# Mutating a nanobody against a BadM/Rrf2 family regulator

The target is a BadM/Rrf2 family transcriptional regulator from Alphaproteobacteria: MPVSSRLAVATHILTVMAVKGDVPIGSEDIAKRASTNAAVVRKIISMLGRSGITTSQTGAKGGTHLARAPEQITLLDVYRAVDTQEIFASPNCPPDASCPIGSQIGPVLDEVKAKATQAMEAELAAVSIAAIADKLKPLPA

The starting nanobody, numbered sequentially rather than by an antibody scheme: DVQLQESGGGLVQAGGSLRLSCAASGSTSSIYAMGWWRQAPGKEREFVARISIYGGIFLADSVKGRFTISIDSAENTLALQMNRLKPEDTAVYYCFAAAGRRYWGQGTQVTVSS

Computed backbone of the complex, before any changes:
């Protein structure tokens, strides 16, 4: 299955906003700077806005900007805002005698899933949008 | 490489003001952002403010309305104007510059007495 790019695209979008500061940016300008299409940008911004990571404004000078400093936005915040998939699925087994092994390994796998998820989330929580932006250098005009 | 030197720290009474400066030298053309973090005794280092070469400004919520960040391009000097200071602002203030990696100054002490 293809790997989800939502976290990567959202991070790219937020990095563009971190560079532009407290100035609203339209979705077409963001799409140009993030090398993706405006429909994808609007979908991702909708998710980020519902999570309180971005703020949008309407009108002639409308657009989207960060709701807080890039130092205060972690990759875990972004992951939770745009990614809803489990790391791996549970067995398709009912909890009864017709599936005696599958019904028993489900809870075992849930424990493994919880530990793997916790480890991944700890790593994402340690990286801010600012930390990513700090690795940039001035771009040519 | 970028070298940073802070100045302007000191002792001030609550309600007072201080202006911190940070002079950048070395490979300053590679800088895309500068800013301030602070560390109070026994606490983790905390973000205060940043400004990018594109003019984008961010302030921590705890200092919005009281602190202002700016760059004097004629002197390559970052400034932090701190007004209505509170004892909670007492900390060592570190300048940083982002230029492919993050560079730090050695810090300047700000002490706000009640």
């Amino acid at each position: 299955m293809p790997v989800s790019s939502r976290l990567a695209v959202a991070t790219h979008i937020l990095t563009v906003m971190a560079v532009k500061g407290d100035v609203p940016i339209g979705s077409e300008d963001i799409a140009k700077r993030a090398s993706t299409n405006a429909a994808v940008v609007r979908k991702i911004i909708s998710m980020l806005g519902r999570s309180g990571i971005t703020t949008s404004q309407t009108g002639a000078k409308g657009g989207t900007h960060l709701a807080r400093a890039p130092e205060q936005i972690t990759l875990l915040d972004v992951y939770r805002a745009v990614d809803t998939q489990e790391i791996f699925a549970s067995p398709n087994c009912p909890p009864d005698a017709s599936c005696p092994i599958g019904s028993q390994i489900g809870p075992v796998l849930d424990e493994v899933k919880a530990k793997a998820t916790q480890a991944m989330e700890a790593e994402l929580a340690a990286v801010s949008i600012a930390a990513i932006a700090d690795k940039l250098k001035p771009l040519p005009a | 490489d970028v070298q940073l030197q802070e100045s302007g720290g000191g002792l001030v009474q609550a309600g007072g003001s201080l202006r911190l400066s940070c002079a950048a030298s070395g490979s300053t053309s590679s800088i895309y952002a500068m800013g301030w973090w602070r560390q109070a005794p026994g606490k983790e280092r905390e973000f205060v403010a940043r400004i990018s070469i594109y003019g984008g400004i961010f302030l921590a919520d705890s200092v919005k309305g009281r602190f202002t960040i700016s760059i004097d391009s004629a002197e390559n000097t970052l400034a932090l104007q701190m007004n209505r200071l509170k004892p909670e602002d007492t900390a060592v203030y570190y300048c940083f510059a982002a230029a492919g990696r993050r560079y730090w100054g050695q810090g300047t002490q700000v002490t706000v007495s009640s």

Every structure and binding outcome here is a computed prediction, with no measurement behind it.

1. Do S30M in CDR1 and R50Y in CDR2 weaken or strengthen the binder's grip? They are predicted to weaken it greatly relative to the starting design, our first reference. Binder S30 only grazes target K137 and P138, whereas R50 lies against target P70 and E71 and forms salt bridges with E71 and D134. The mutant has no reliable pose. Losing the positive charge is the likelier cause, though neither mutation is tested alone.

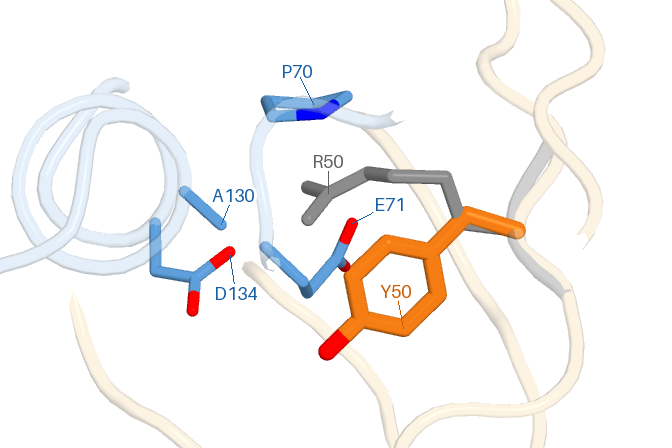
R50Y laid onto the reference pose near P70, E71 and D134, with the old side chain gray, the new one orange and target residues blue. In every panel, a dashed line is a polar contact in that particular model; the text counts only contacts that most of the models share.

2. Is the mutant with R50N and, in CDR3, R102Y an improvement? No, it is a large predicted regression. In the reference, both arginines pair with target E71 and D134. Neutral replacements cannot form those salt bridges, which plausibly explains why the model finds no convincing placement.

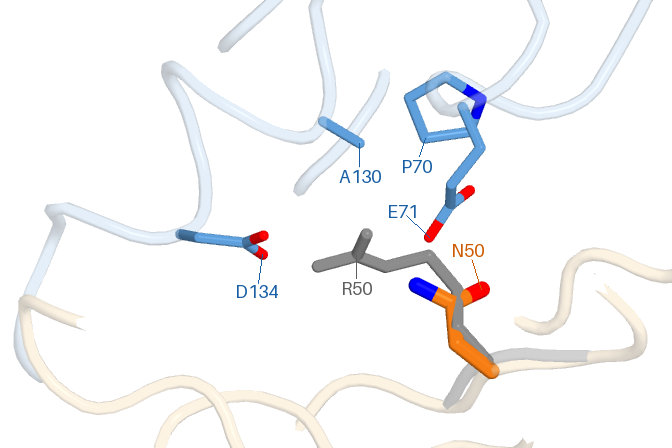
R50N laid onto the reference pose near target P70, E71 and D134.

3. Do Y54K and F58G, both in CDR2, favour binding or disfavour it? They strongly disfavour it in the prediction. Binder Y54 rests on target V19, and F58 fills a largely nonpolar patch of target A18, G21, L66, A69 and P70. Lysine brings charge to the first site and glycine empties the second. Either could account for the uncertain pose.

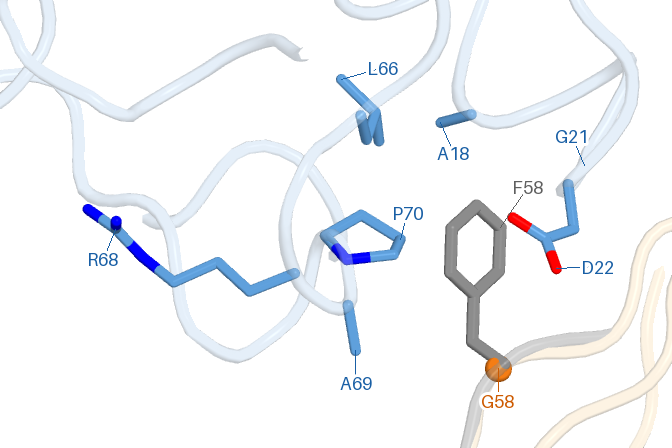
F58G laid onto the reference pose near target A18, L66, A69 and P70.

4. What is the expected outcome of Y32K in CDR1 together with F58L? Binding is likely much impaired relative to the reference. Binder Y32 leans on target V19, L136, K137 and P138, so a lysine there might be repelled by K137. Leucine keeps position 58 hydrophobic but lacks the broad, flat ring. No dependable pose emerges, and the two effects cannot be separated.

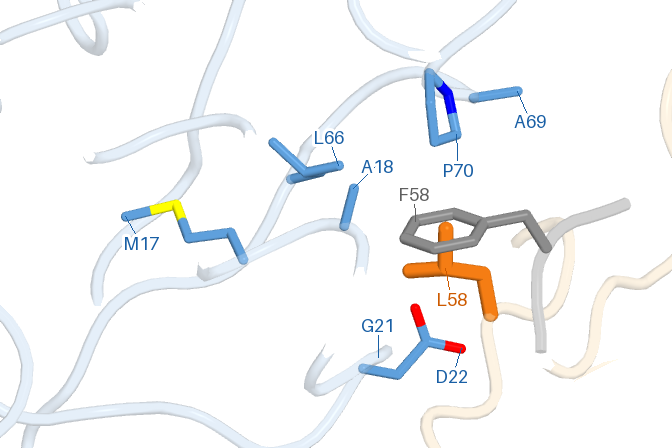
F58L beside target A18, G21, L66 and P70.

5. Do Y32N and, in CDR3, A98G loosen or tighten the grip? They are predicted to tighten it greatly, and this mutant becomes the reference. Binder N32 trades the tyrosine's packing for hydrogen bonds to the backbone of target D134 and L136. G98 only brushes D134, where alanine packed. Binder Y54 now packs on target L139 and bonds to its backbone, while I53 leaves target P138 and G100 loses its backbone bond to target L136. Smaller residues may let the loops settle against exposed target backbone, but the credit belongs to the pair.

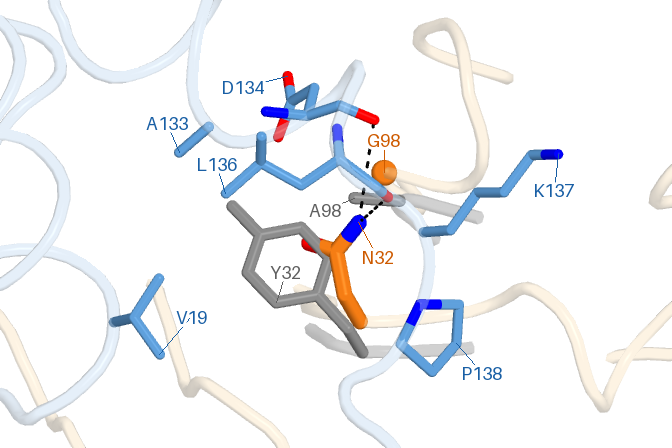
Y32N and A98G near target V19, D134, L136 and P138.

6. Does S30G with S52R, in CDR2, improve binding? No, the model shows a large regression. Binder position 30 loses only a glancing touch on target P138. S52 hydrogen-bonds to the backbone of target V19, whereas R52 packs on V19 and reaches the backbone of target A133 and K137. Binder N32 and I53 gain packing, but Y54 loses its packing on V19 and its bond to target L139. The long arginine may displace Y54, so new contacts need not mean a better fit.

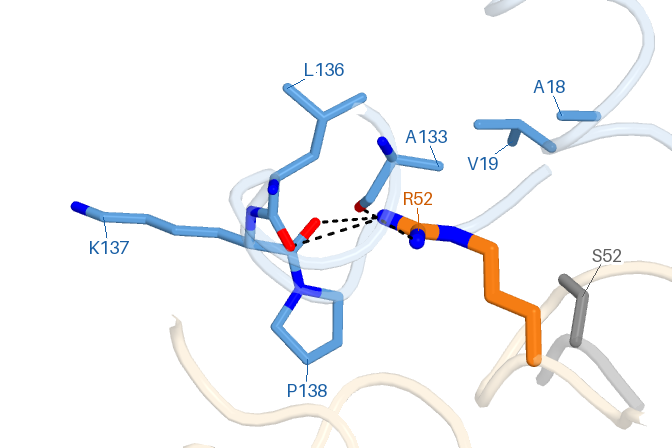
S52R beside target V19, A133 and K137.

7. Is binding favoured or disfavoured by F58D with R102G? It is predicted to be heavily disfavoured. Aspartate puts a negative charge where the binder's ring covered the nonpolar patch around target L66, and glycine removes R102's salt bridges to target E71 and D134. Both losses probably contribute to the lack of a credible pose.

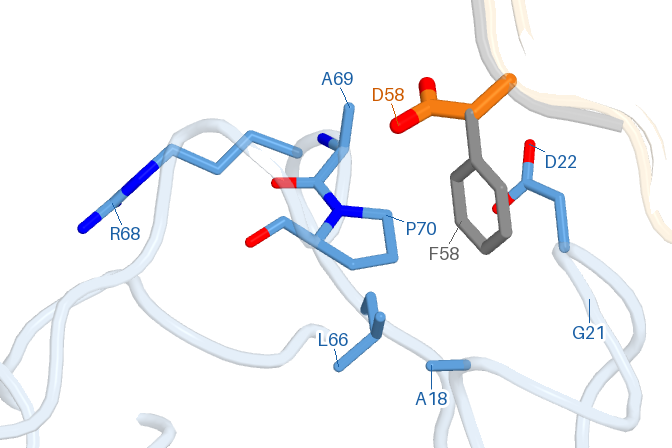
F58D laid onto the reference pose near target A18, D22, L66 and P70.

8. How should R50Y with R102H compare with the reference? Its binding is likely far poorer, and its placement is unresolved. Binder R50, which in this reference also packs on target A130, shares the acidic E71 and D134 with R102. Tyrosine is neutral, and histidine is short and mostly uncharged at neutral pH, so neither seems able to stand in for arginine.

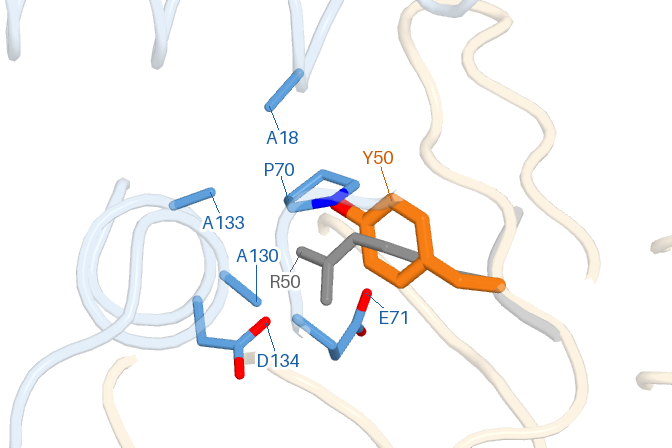
R50Y laid onto the reference pose near target E71, A130 and D134.

9. Do S52R and G98R weaken or strengthen the grip? They weaken it sharply in the model, leaving no trustworthy pose. Binder S52 bonds to the backbone of target V19, and G98 sits at the edge of target D134. An arginine near that aspartate looks attractive by charge, but there may be no room for it. S52R also appears in mutant 6, so G98R cannot take the blame alone.

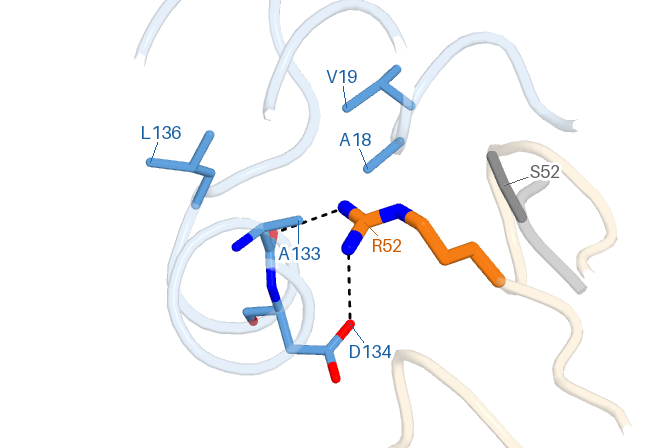
S52R beside target A18, V19 and A133.

10. Is the mutant carrying I57E in CDR2 and G98Y an improvement? No, a large regression is predicted, with no settled pose. In the reference, binder I57 skims target G21 and D22, and G98 skims target D134. Such light contacts explain little, though glutamate could repel D22 and tyrosine could crowd D134.

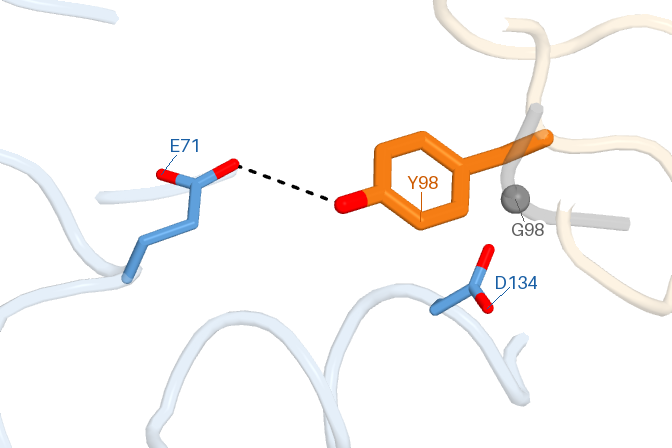
G98Y near target E71 and D134.

11. Do R101G and R102E, both in CDR3, favour binding? They disfavour it in the prediction, plainly but not drastically. Binder R101 hardly meets target D134, while G101 makes a backbone hydrogen bond to it. E102 gives up the salt bridges to target E71 and D134 and packs against D134, like charge beside like. Binder N32 gains a bond to the backbone of target A133, and both N32 and I53 pack on target P138. The charge reversal probably outweighs these gains, although the pose survives with R50 still present.

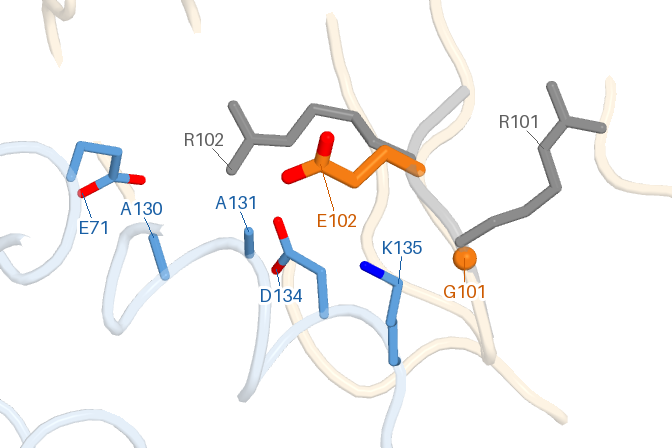
R101G and R102E near target E71, D134 and K135.

12. What outcome is expected from R50M with A99Y in CDR3? Binding is likely severely impaired, and the model cannot place the mutant with confidence. Methionine approaches arginine's length but has no charge to offer target E71 and D134. Binder A99 makes a backbone hydrogen bond with D134, a close approach that a bulky tyrosine might disturb.

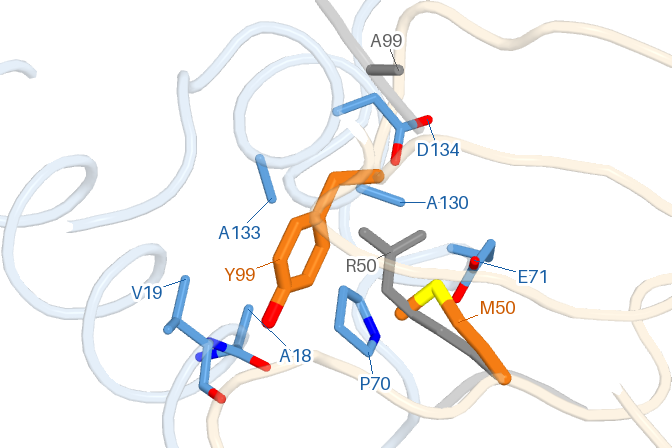
R50M and A99Y laid onto the reference pose near target P70, E71 and D134.

13. Do N32V and Y54F strengthen or weaken the grip? They are predicted to weaken it clearly. Binder V32 packs on target D134, K137 and P138 but cannot make asparagine's hydrogen bonds. F54 keeps target V19 and L139 and adds A141, yet loses the bond to L139's backbone along with the hydroxyl. Elsewhere, binder I53 packs on target P138 and I57 forms a backbone bond with target D22. Extra packing apparently does not repay the lost side-chain hydrogen bonds.

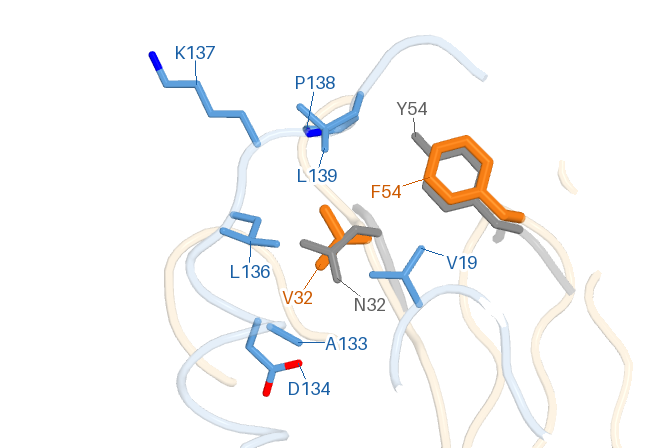
N32V and Y54F near target V19, D134, P138 and L139.

14. Does S52N with G100E, in CDR3, represent an improvement? Yes, a clear predicted improvement, and this mutant becomes the reference. Binder N52 keeps the hydrogen bond to the backbone of target V19 and adds one to A18. E100 gives up glycine's backbone bond with target D134 and only grazes K135. Binder N32 now packs on D134, while target D22 gains a backbone bond from binder I57 and a salt bridge from framework K64. The contacts point to a better-anchored CDR2, though neither mutation is isolated.

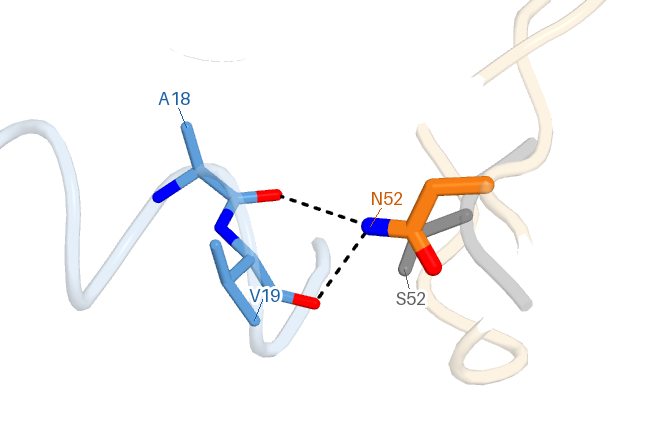
S52N beside target A18 and V19.

15. Do A33Y in CDR1 and Y54L favour or disfavour binding? They are computed to disfavour it strongly, and no firm pose results. Binder A33 lies just within reach of target D134, where a tyrosine may not fit. Leucine at 54 lacks both the ring that packs on target V19 and L139 and the hydroxyl suited to L139's backbone.

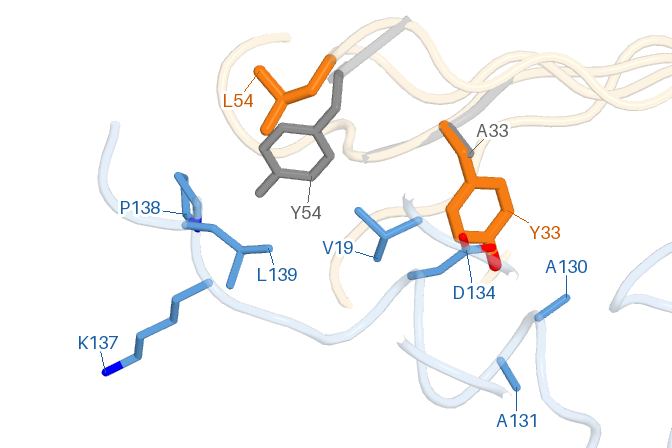
A33Y and Y54L laid onto the reference pose near target V19, D134 and L139.

The best design is mutant 14, which carries Y32N, A98G, S52N and G100E. It is predicted to bind far better than the start, with a confidently modelled interface: DVQLQESGGGLVQAGGSLRLSCAASGSTSSINAMGWWRQAPGKEREFVARINIYGGIFLADSVKGRFTISIDSAENTLALQMNRLKPEDTAVYYCFAGAERRYWGQGTQVTVSS

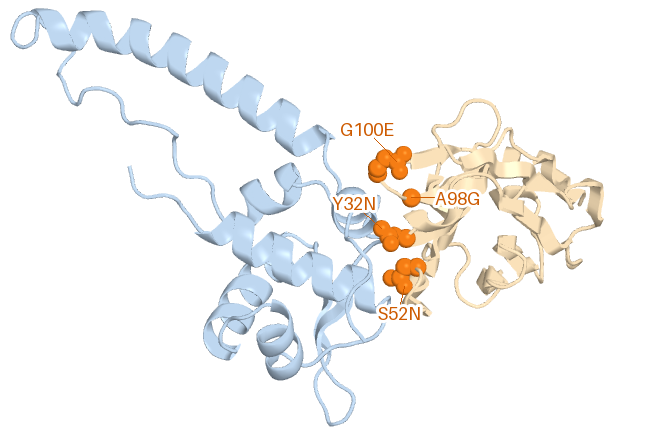
The final complex, with the target pale blue, the binder pale orange and side chains that differ from the start as orange spheres.

What does this target want from a binder? Since the mutations come in pairs, the preferences at single positions are inferences. The predictions favour arginines at binder positions 50 and 102, facing target E71 and D134, and phenylalanine at 58 on the patch around target A18, L66 and P70. Framework W37 and F47, never varied, also pack on target E71, and binder I57 and K64 hold target D22.

Exposed target backbone appears to reward well-placed polar side chains: asparagine at binder position 32 for D134 and L136, asparagine at 52 for A18 and V19, and tyrosine at 54 for L139. The predictions favour small residues at binder positions 33, 98 and 99, close to target D134. They argue against neutralising or reversing the key arginines, replacing the ring at 58, putting arginine at 52, adding acids near target D22 or at 102, and trading hydrogen bonds to the target's backbone for packing alone.